A phenylalanine on a loop of the target, an ASCH domain-containing protein from Alphaproteobacteria, sat at the heart of this site. An 87-residue minibinder gathered side chains from two helices and their connecting loop around its ring. All structures and binding changes described here came from computer predictions, and none was measured at the bench.

Target sequence: MVAYSFKPRFVEPIRTGTKRQTIRADRKRHARAGEQLQLYTGMRTKHCQLIGRSECLSVWPVTLILREVHSVVLDGFRGIYGDLDGFARADGFKDWAELAGFWSANHPGVEIFDGVLIRWGDLA

Starting binder: QEENFFSPGNSKYTDEQLENLVKIIKEAFKVGKEYPYLKLENLKEFIKEFREVIKKQAKDPEIKEKLLKELDELEEEIDKVLKERKQ

Predicted structure:
């Protein structure tokens, strides 16, 4: 099982099931399909709270292309998203413009962001 | 791996959305030339699937012909890059 921490803004979207995915930078261990996820807010602080548990449905390499034409691609172009607003809503944002703005603010000057897309099912 | 939720054949597109996705694919090729780890072989396979989506869903015959031609030209460019990389 693998734990992930979320900013407070994402707690309610996770609870209601509108947020079903997260994009994370590469690290030594991410979840695998079939593993239990533990979704927290405030992890490693005294305000740590469990939001819920769910099954990991998939983990795919993801690249955000934030150049002149924006796109989200999976597994080195095996998948290319055509509905960026839908992608953003599943990540807990209002629309793609909000997600892109969030990314620009947190990763200034980064036009190619590589990471993993982690998707989960209903909370248990 | 168990789920292919990003398959283009499972979506419904307007002609304008098909044109926009071709623009996205062209940009993906430019990026894939600069970043080989993104594997243009996979983009070529995506193009094969998307070509079938255009054949089935494009409503305006002129747009359909235009987009398929653009994908033909792009696939030729991808093949050239992949051939050069094998040397």
């Amino acid at each position: 099982m693998v734990a992930y921490s979320f900013k407070p803004r994402f707690v309610e979207p996770i609870r209601t099931g509108t947020k079903r995915q997260t994009i994370r930078a590469d690290r030594k261990r991410h979840a695998r399909a079939g593993e239990q996820l533990q979704l927290y807010t405030g992890m490693r602080t005294k305000h740590c709270q469990l939001i819920g548990r769910s099954e990991c449905l998939s983990v795919w390499p993801v690249t955000l292309i934030l150049r002149e034409v924006h796109s989200v691609v999976l597994d080195g172009f095996r998948g290319i998203y055509g509905d960026l607003d839908g992608f953003a809503r599943a990540d807990g944002f209002k629309d793609w413009a909000e997600l892109a703005g969030f990314w620009s603010a947190n990763h200034p000057g980064v036009e190619i962001f590589d990471g993993v897309l982690i998707r989960w099912g209903d909370l248990a | 791996q168990e789920e292919n939720f990003f398959s283009p054949g499972n979506s419904k597109y307007t002609d304008e959305q098909l044109e926009n996705l071709v623009k996205i694919i062209k940009e993906a090729f430019k990026v894939g030339k600069e970043y080989p780890y993104l594997k243009l072989e996979n983009l070529k396979e995506f193009i094969k699937e998307f070509r079938e989506v255009i054949k089935k869903q494009a409503k305006d015959p002129e747009i359909k012909e235009k987009l398929l031609k653009e994908l033909d030209e792009l696939e030729e460019e991808i093949d050239k890059v992949l051939k050069e990389r094998k040397q």

That ring, Phe77, met the binder's Ala28, Leu38, Asn42 and Leu43. Near the binder's N-terminus, Phe5 and Phe6 lay against target Trp60 and Leu74, while Glu27 and Glu34 on its first helix formed salt bridges with target Arg67. A script chose the mutations, making each mutant from the template, the best binder so far.

## Mutant 1: Lys39His and Phe46His

Together, Lys39His and Phe46His were predicted to worsen binding, and neither was kept. In the second helix, Phe46 had rested against target Gly79 and Ile80. Histidine retained Ile80 and hydrogen-bonded to the target backbone at Phe77 and Arg78. In the connecting loop, His39 turned a glancing contact with target Gly76 into a bond between backbones. The new bonds may not have repaid the loss of a hydrophobic ring, though either mutation could have been responsible.

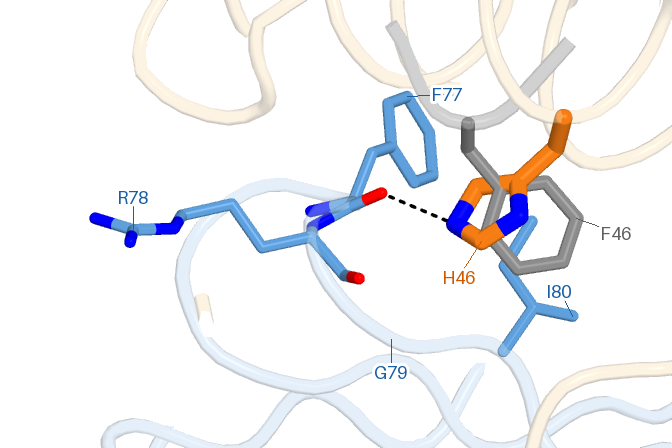
Phe46His beside target Phe77, Arg78, Gly79 and Ile80, with the old side chain in gray, the new one in orange and target residues in blue. These views use one predicted model apiece and draw its polar contacts as dashes; the text goes by what most predictions agree on, which may be fewer bonds.

## Mutant 2: Phe6Pro

The Phe6Pro mutant was predicted to bind better and became the template. This N-terminal loop position gave up target Trp60 and Arg78, kept Leu74 and Gly79, and reached Ile80 and Tyr81. Its backbone also hydrogen-bonded to that of target Ile80. Proline restricts the shapes a chain can adopt, so it may have held the loop in a form suited to this strand.

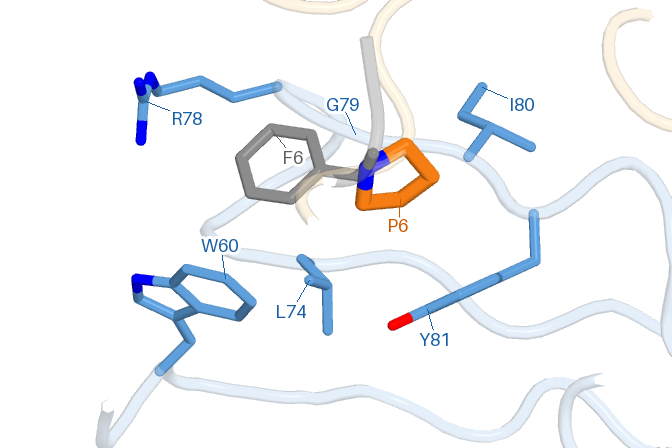
Phe6Pro with target Trp60, Leu74 and Arg78 through Tyr81.

## Mutant 3: Ile24Gln

Ile24Gln left predicted binding about the same, so the template stood. On the first helix, isoleucine had touched target Ser71. Glutamine preserved that contact and added hydrogen bonds to Ser71 and the backbone of target Tyr81. Polar groups must give up water to pair with each other, which may have made this an even trade.

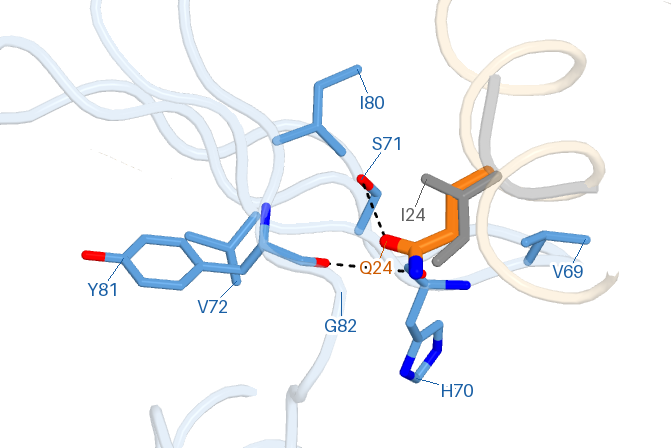
Ile24Gln among target residues including His70, Ser71 and Tyr81.

## Mutant 4: Glu3Asn and Ile24Gln

Pairing Glu3Asn with Ile24Gln also made no real difference to predicted binding, and the pair was dropped. Glu3, in the N-terminal loop, had no lasting partner, and asparagine only grazed target Trp60 and Arg119. Gln24 repeated its hydrogen bonds, while binder Glu27 lost its salt bridge to target Arg67.

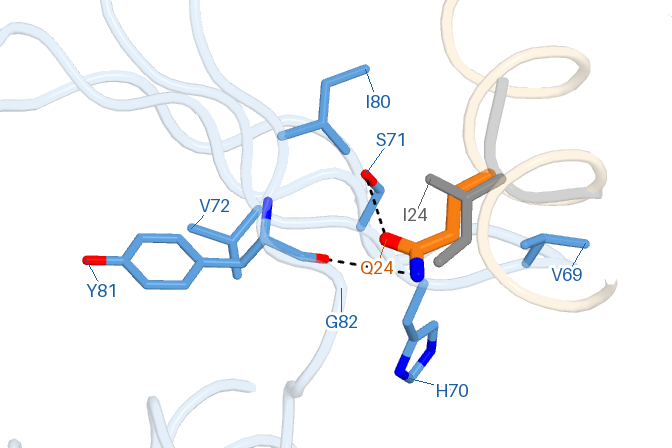
The Ile24Gln half of the pair, near target Ser71, Ile80 and Tyr81.

## Mutant 5: Leu40Arg

With Leu40Arg, the design was predicted to bind far worse and was discarded. Leu40, in the second helix, had only brushed target Phe77, and arginine found no stable partner. Losses appeared elsewhere: binder Asn4, Pro6 and Leu38 left target Arg119, Gly79 and Thr63, respectively. The leucine may have supported the binder's own fold in a way that a long, charged side chain could not.

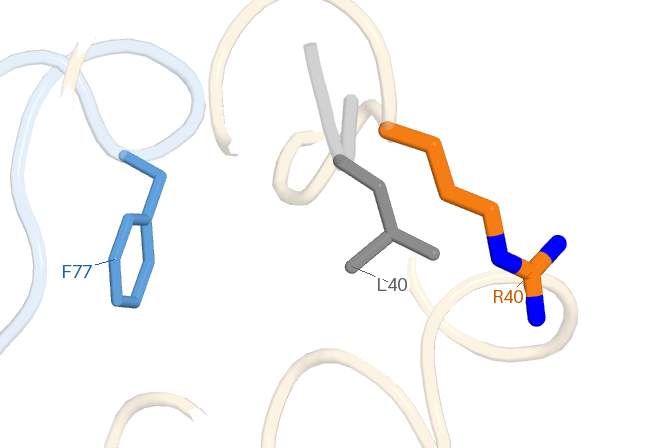
Leu40Arg and target Phe77.

## Mutant 6: Gln1Val and Ala28Ile

Predicted binding was far worse with Gln1Val and Ala28Ile, and both were rejected. Position 1 stayed at the fringe of the interface. On the first helix, Ala28 had sat against target Phe77, and isoleucine also reached Ser71, Val73 and Ile80. Its helix neighbors Ile24, Glu27 and Val31, however, lost interactions with target Ser71, Arg67 and Ile112. The extra bulk plausibly wedged the helix away, although Ala28Ile was not tested alone.

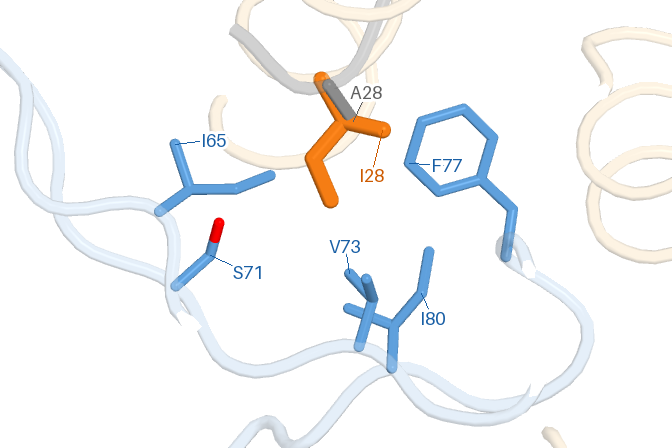
Ala28Ile with target Ile65, Ser71, Val73, Phe77 and Ile80.

## Mutant 7: Gly32Met and Tyr35Glu

The mutant carrying Gly32Met and Tyr35Glu was predicted to bind far worse, leaving the template in place. Gly32, in the first helix, had skimmed target Phe77, and Tyr35, in the following loop, had leaned on target Ile112. The mutant could not be placed reliably on the target, so there were no new contacts to interpret. Crowding by methionine and a charge beside a hydrophobic surface were both possible causes.

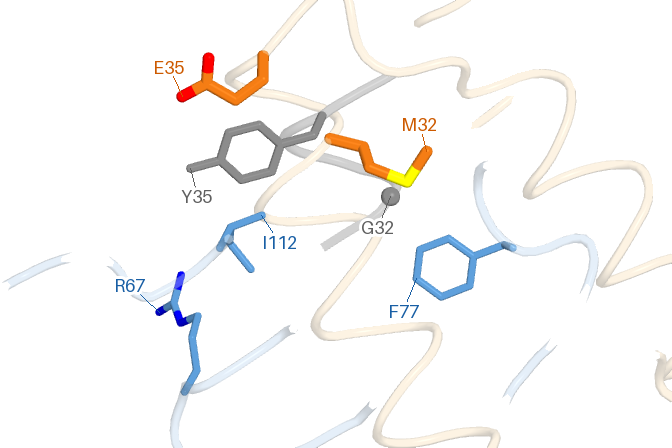
Gly32Met and Tyr35Glu with target Arg67, Phe77 and Ile112.

## Mutant 8: Phe5Ile and Glu27Leu

Phe5Ile plus Glu27Leu gave worse predicted binding and went no further. Ile5 kept the phenylalanine's contacts with target Trp60, Leu74 and Arg78 but exchanged Gly79 for Asp75, and binder Pro6 lost its backbone bond to target Ile80. On the first helix, Leu27 traded the salt bridge with target Arg67 for hydrophobic contact with Ile65. Either change might have outweighed a new salt bridge between binder Glu3 and target Arg119.

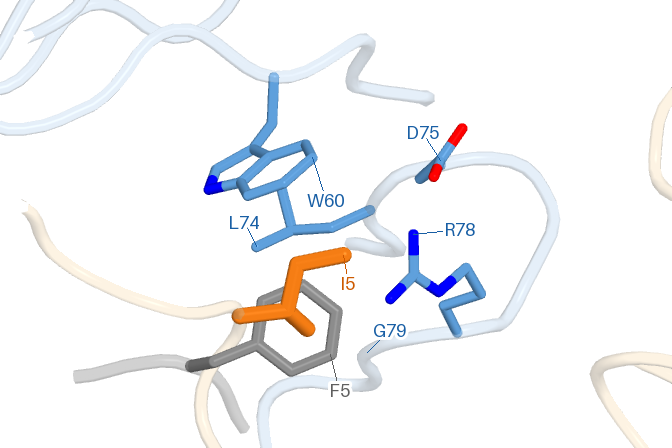
Phe5Ile with target Trp60, Leu74, Asp75, Arg78 and Gly79.

## Mutant 9: Leu21His and Ile24Gln

Combining Leu21His with Ile24Gln produced a design predicted to bind better, and both joined Pro6 in the template. Leu21, on the first helix, had made only faint contact with target Ile80 through Gly82. Histidine settled against Ile80 and Gly82 and hydrogen-bonded to the Ile80 backbone. Gln24 stayed on target Ser71 and bonded to the backbone of His70.

Because Ile24Gln alone had been neutral, the gain probably depended on His21, by itself or with the glutamine. It came even though binder Pro6 lost its backbone bond.

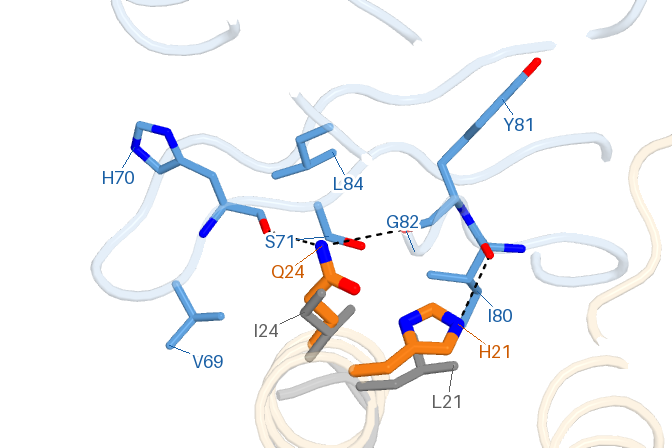
Leu21His and Ile24Gln with target residues including His70, Ser71, Ile80 and Gly82.

## Mutant 10: Gln1Asn and Gln24Ala

Gln1Asn with Gln24Ala was predicted to bind worse than the new template and was set aside. At the binder's tip, Gln1 had touched target Ala33, Ser58 and Trp60 and bonded to the Val59 backbone, whereas asparagine made only passing contacts. Ala24 lost the bond to target His70 and the close fit against Ser71. Both replacements may simply have been too short, but their effects could not be separated.

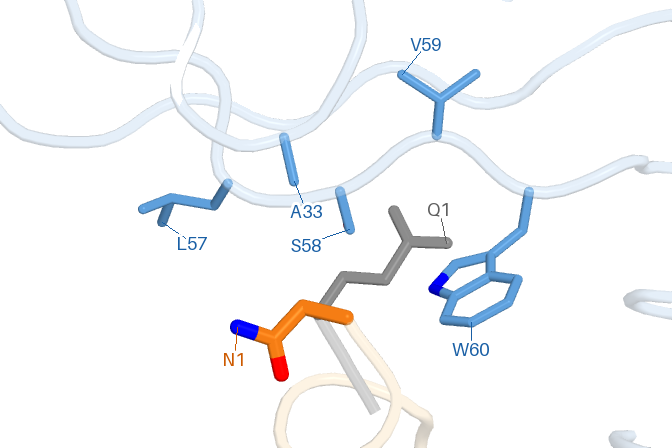
Gln1Asn with target Ala33 and Leu57 through Trp60.

## Mutant 11: Tyr35Met and Lys39His

The prediction for Tyr35Met with Lys39His was worse binding, so neither loop mutation stayed. Methionine preserved the tyrosine's contact with target Ile112, and His39 again gained a backbone bond to target Gly76. Farther off, binder Gln24 shifted its hydrogen bonding from target His70 to Ser71, and Asn4 left target Trp60. These contacts offered no clear explanation. Lys39His had now appeared in two poorer mutants, but never alone.

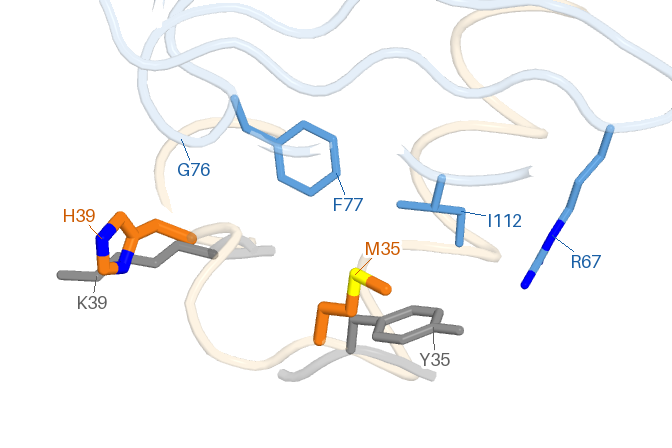
Tyr35Met and Lys39His with target Arg67, Gly76, Phe77 and Ile112.

## Mutant 12: Leu38Lys

Leu38Lys was predicted to make binding worse and was not adopted. From the connecting loop, leucine had nestled against target Thr63 and Phe77. Lysine still touched Phe77, hydrogen-bonded to Thr63 and formed a salt bridge with target Asp114. Attractive as those bonds looked, they may not have covered the cost of drawing a charge out of water into a partly hydrophobic spot.

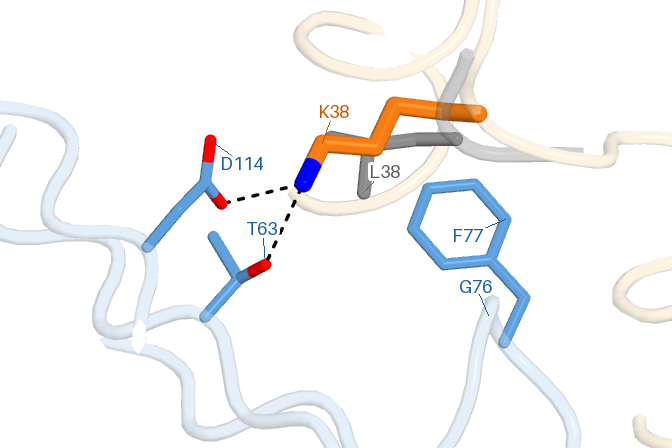
Leu38Lys with target Thr63, Gly76, Phe77 and Asp114.

## Mutant 13: Ser11Gln and Phe46Tyr

With Ser11Gln and Phe46Tyr, the design was predicted to bind better, and it became the template. Ser11, in the N-terminal loop, had made no consistent contact, but the longer glutamine hydrogen-bonded to the target backbone at Ile80 and Gly82. Tyr46 kept the phenylalanine's contacts with target Gly79 and Ile80 and added a bond to the Ile80 backbone. Unlike the earlier histidine, it gained a polar interaction without surrendering Gly79.

Binder Pro6 also recovered its backbone bond, while Gln1 lost much of its hold. Either mutation, or both, could have driven the gain.

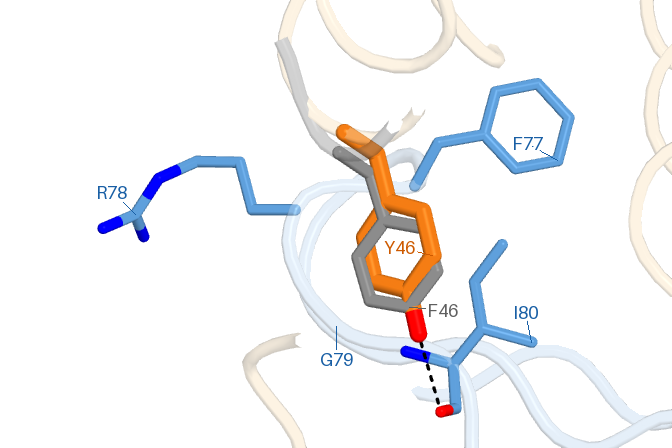
Phe46Tyr beside target Phe77 through Ile80.

## Mutant 14: Glu3Asn

On its own, Glu3Asn left predicted binding essentially unchanged and was not retained. Neither side chain engaged the target consistently, suggesting that the charge at this loop position mattered little.

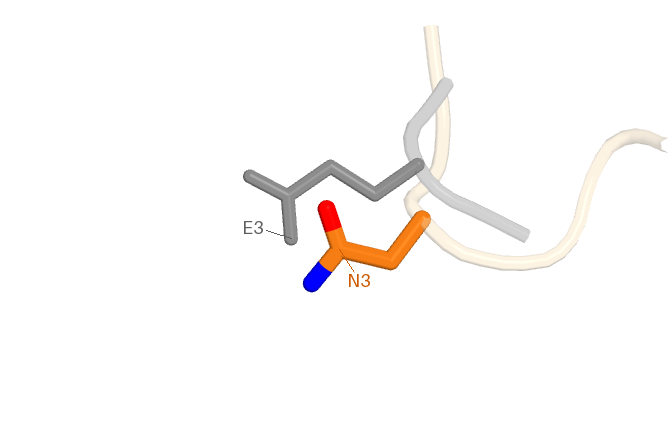
Glu3Asn, with no target residue near enough to be drawn.

## Mutant 15: Phe5Pro

The Phe5Pro mutant was predicted to bind worse, so phenylalanine stayed. Proline held on to target Trp60 and Leu74 but lost Asp75, Arg78 and Gly79. Next door, binder Pro6 came away from target Gly79 and Ile80 and lost its backbone bond, much as in the mutant containing Phe5Ile. The aromatic ring seemed both to cover this patch and to position its neighbor.

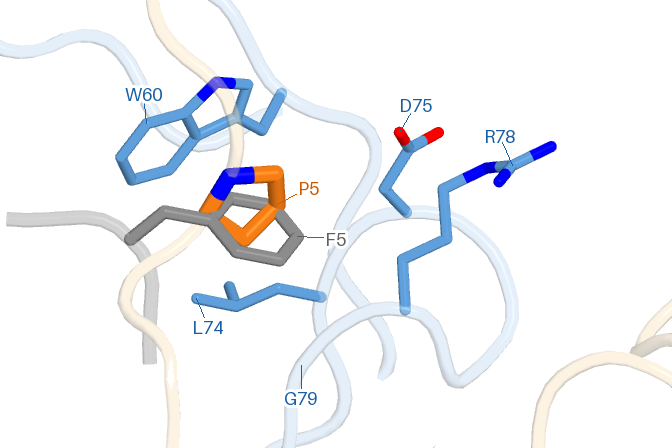
Phe5Pro with target Trp60, Leu74, Asp75, Arg78 and Gly79.

## Mutant 16: Glu34Lys

After Glu34Lys, the design was predicted to bind about as well as before, and the template was kept. Reversing this charge on the first helix broke the salt bridge to target Arg67, and binder Val31 and Tyr35 slipped off target Arg67 and Ile112, respectively. Binder Glu27 took over the salt bridge, which may have compensated.

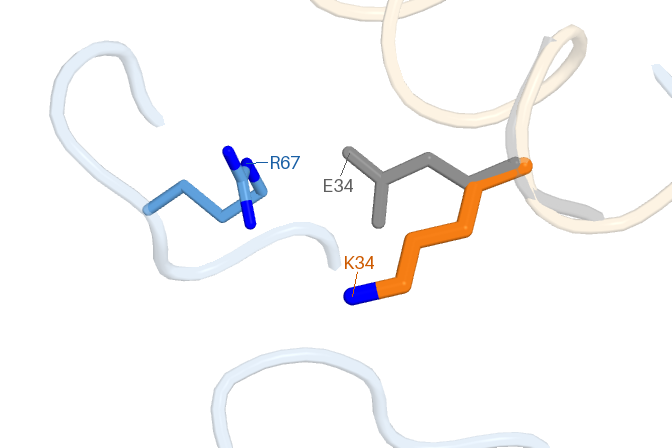
Glu34Lys and target Arg67.

## What this target wants

The best design carried Phe6Pro, Ser11Gln, Leu21His, Ile24Gln and Phe46Tyr. It was predicted to bind far better than the starting binder, with a confidently modelled interface.

Final binder: QEENFPSPGNQKYTDEQLENHVKQIKEAFKVGKEYPYLKLENLKEYIKEFREVIKKQAKDPEIKEKLLKELDELEEEIDKVLKERKQ

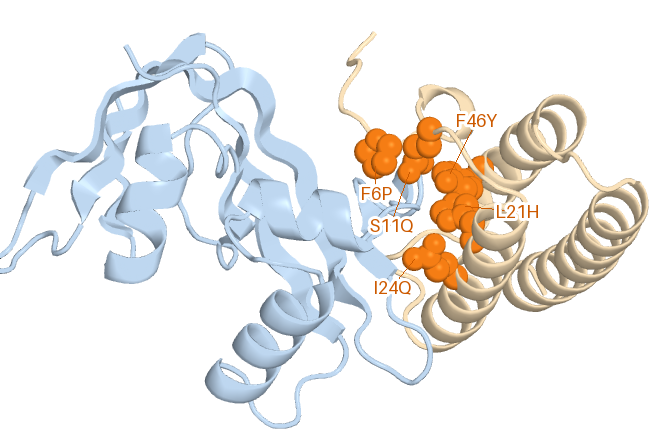
The whole final complex, with the target in pale blue, the binder in pale orange and side chains that differ from the start as orange spheres.

The predictions favored a snug, mostly hydrophobic cradle for target Phe77, with a small Ala28 and leucines at binder positions 38 and 43. Beside it, binder Val31 and Tyr35 covered target Ile112, Tyr37 bonded to target Asp114, and a glutamate at 27 or 34 paired with target Arg67. Over the target's Trp60 and Leu74 patch and the adjoining strand, they preferred phenylalanine at binder position 5 followed by proline at 6.

Every improvement added a hydrogen bond to the backbone of target Ile80. The favored designs approached that region with Pro6, the polar side chains of Gln11, His21 and Gln24, and a ring bearing a hydroxyl at position 46.

The predictions argued against replacing binder Phe5 or putting positive charges in place of Leu38 and Leu40. Less certainly, since the evidence came from paired mutations, they disfavored bulk at binder positions 28 and 32. Extra contacts alone were a poor guide: the modelled gains came from engaging the target backbone around Ile80 while leaving the cradle around Phe77 intact.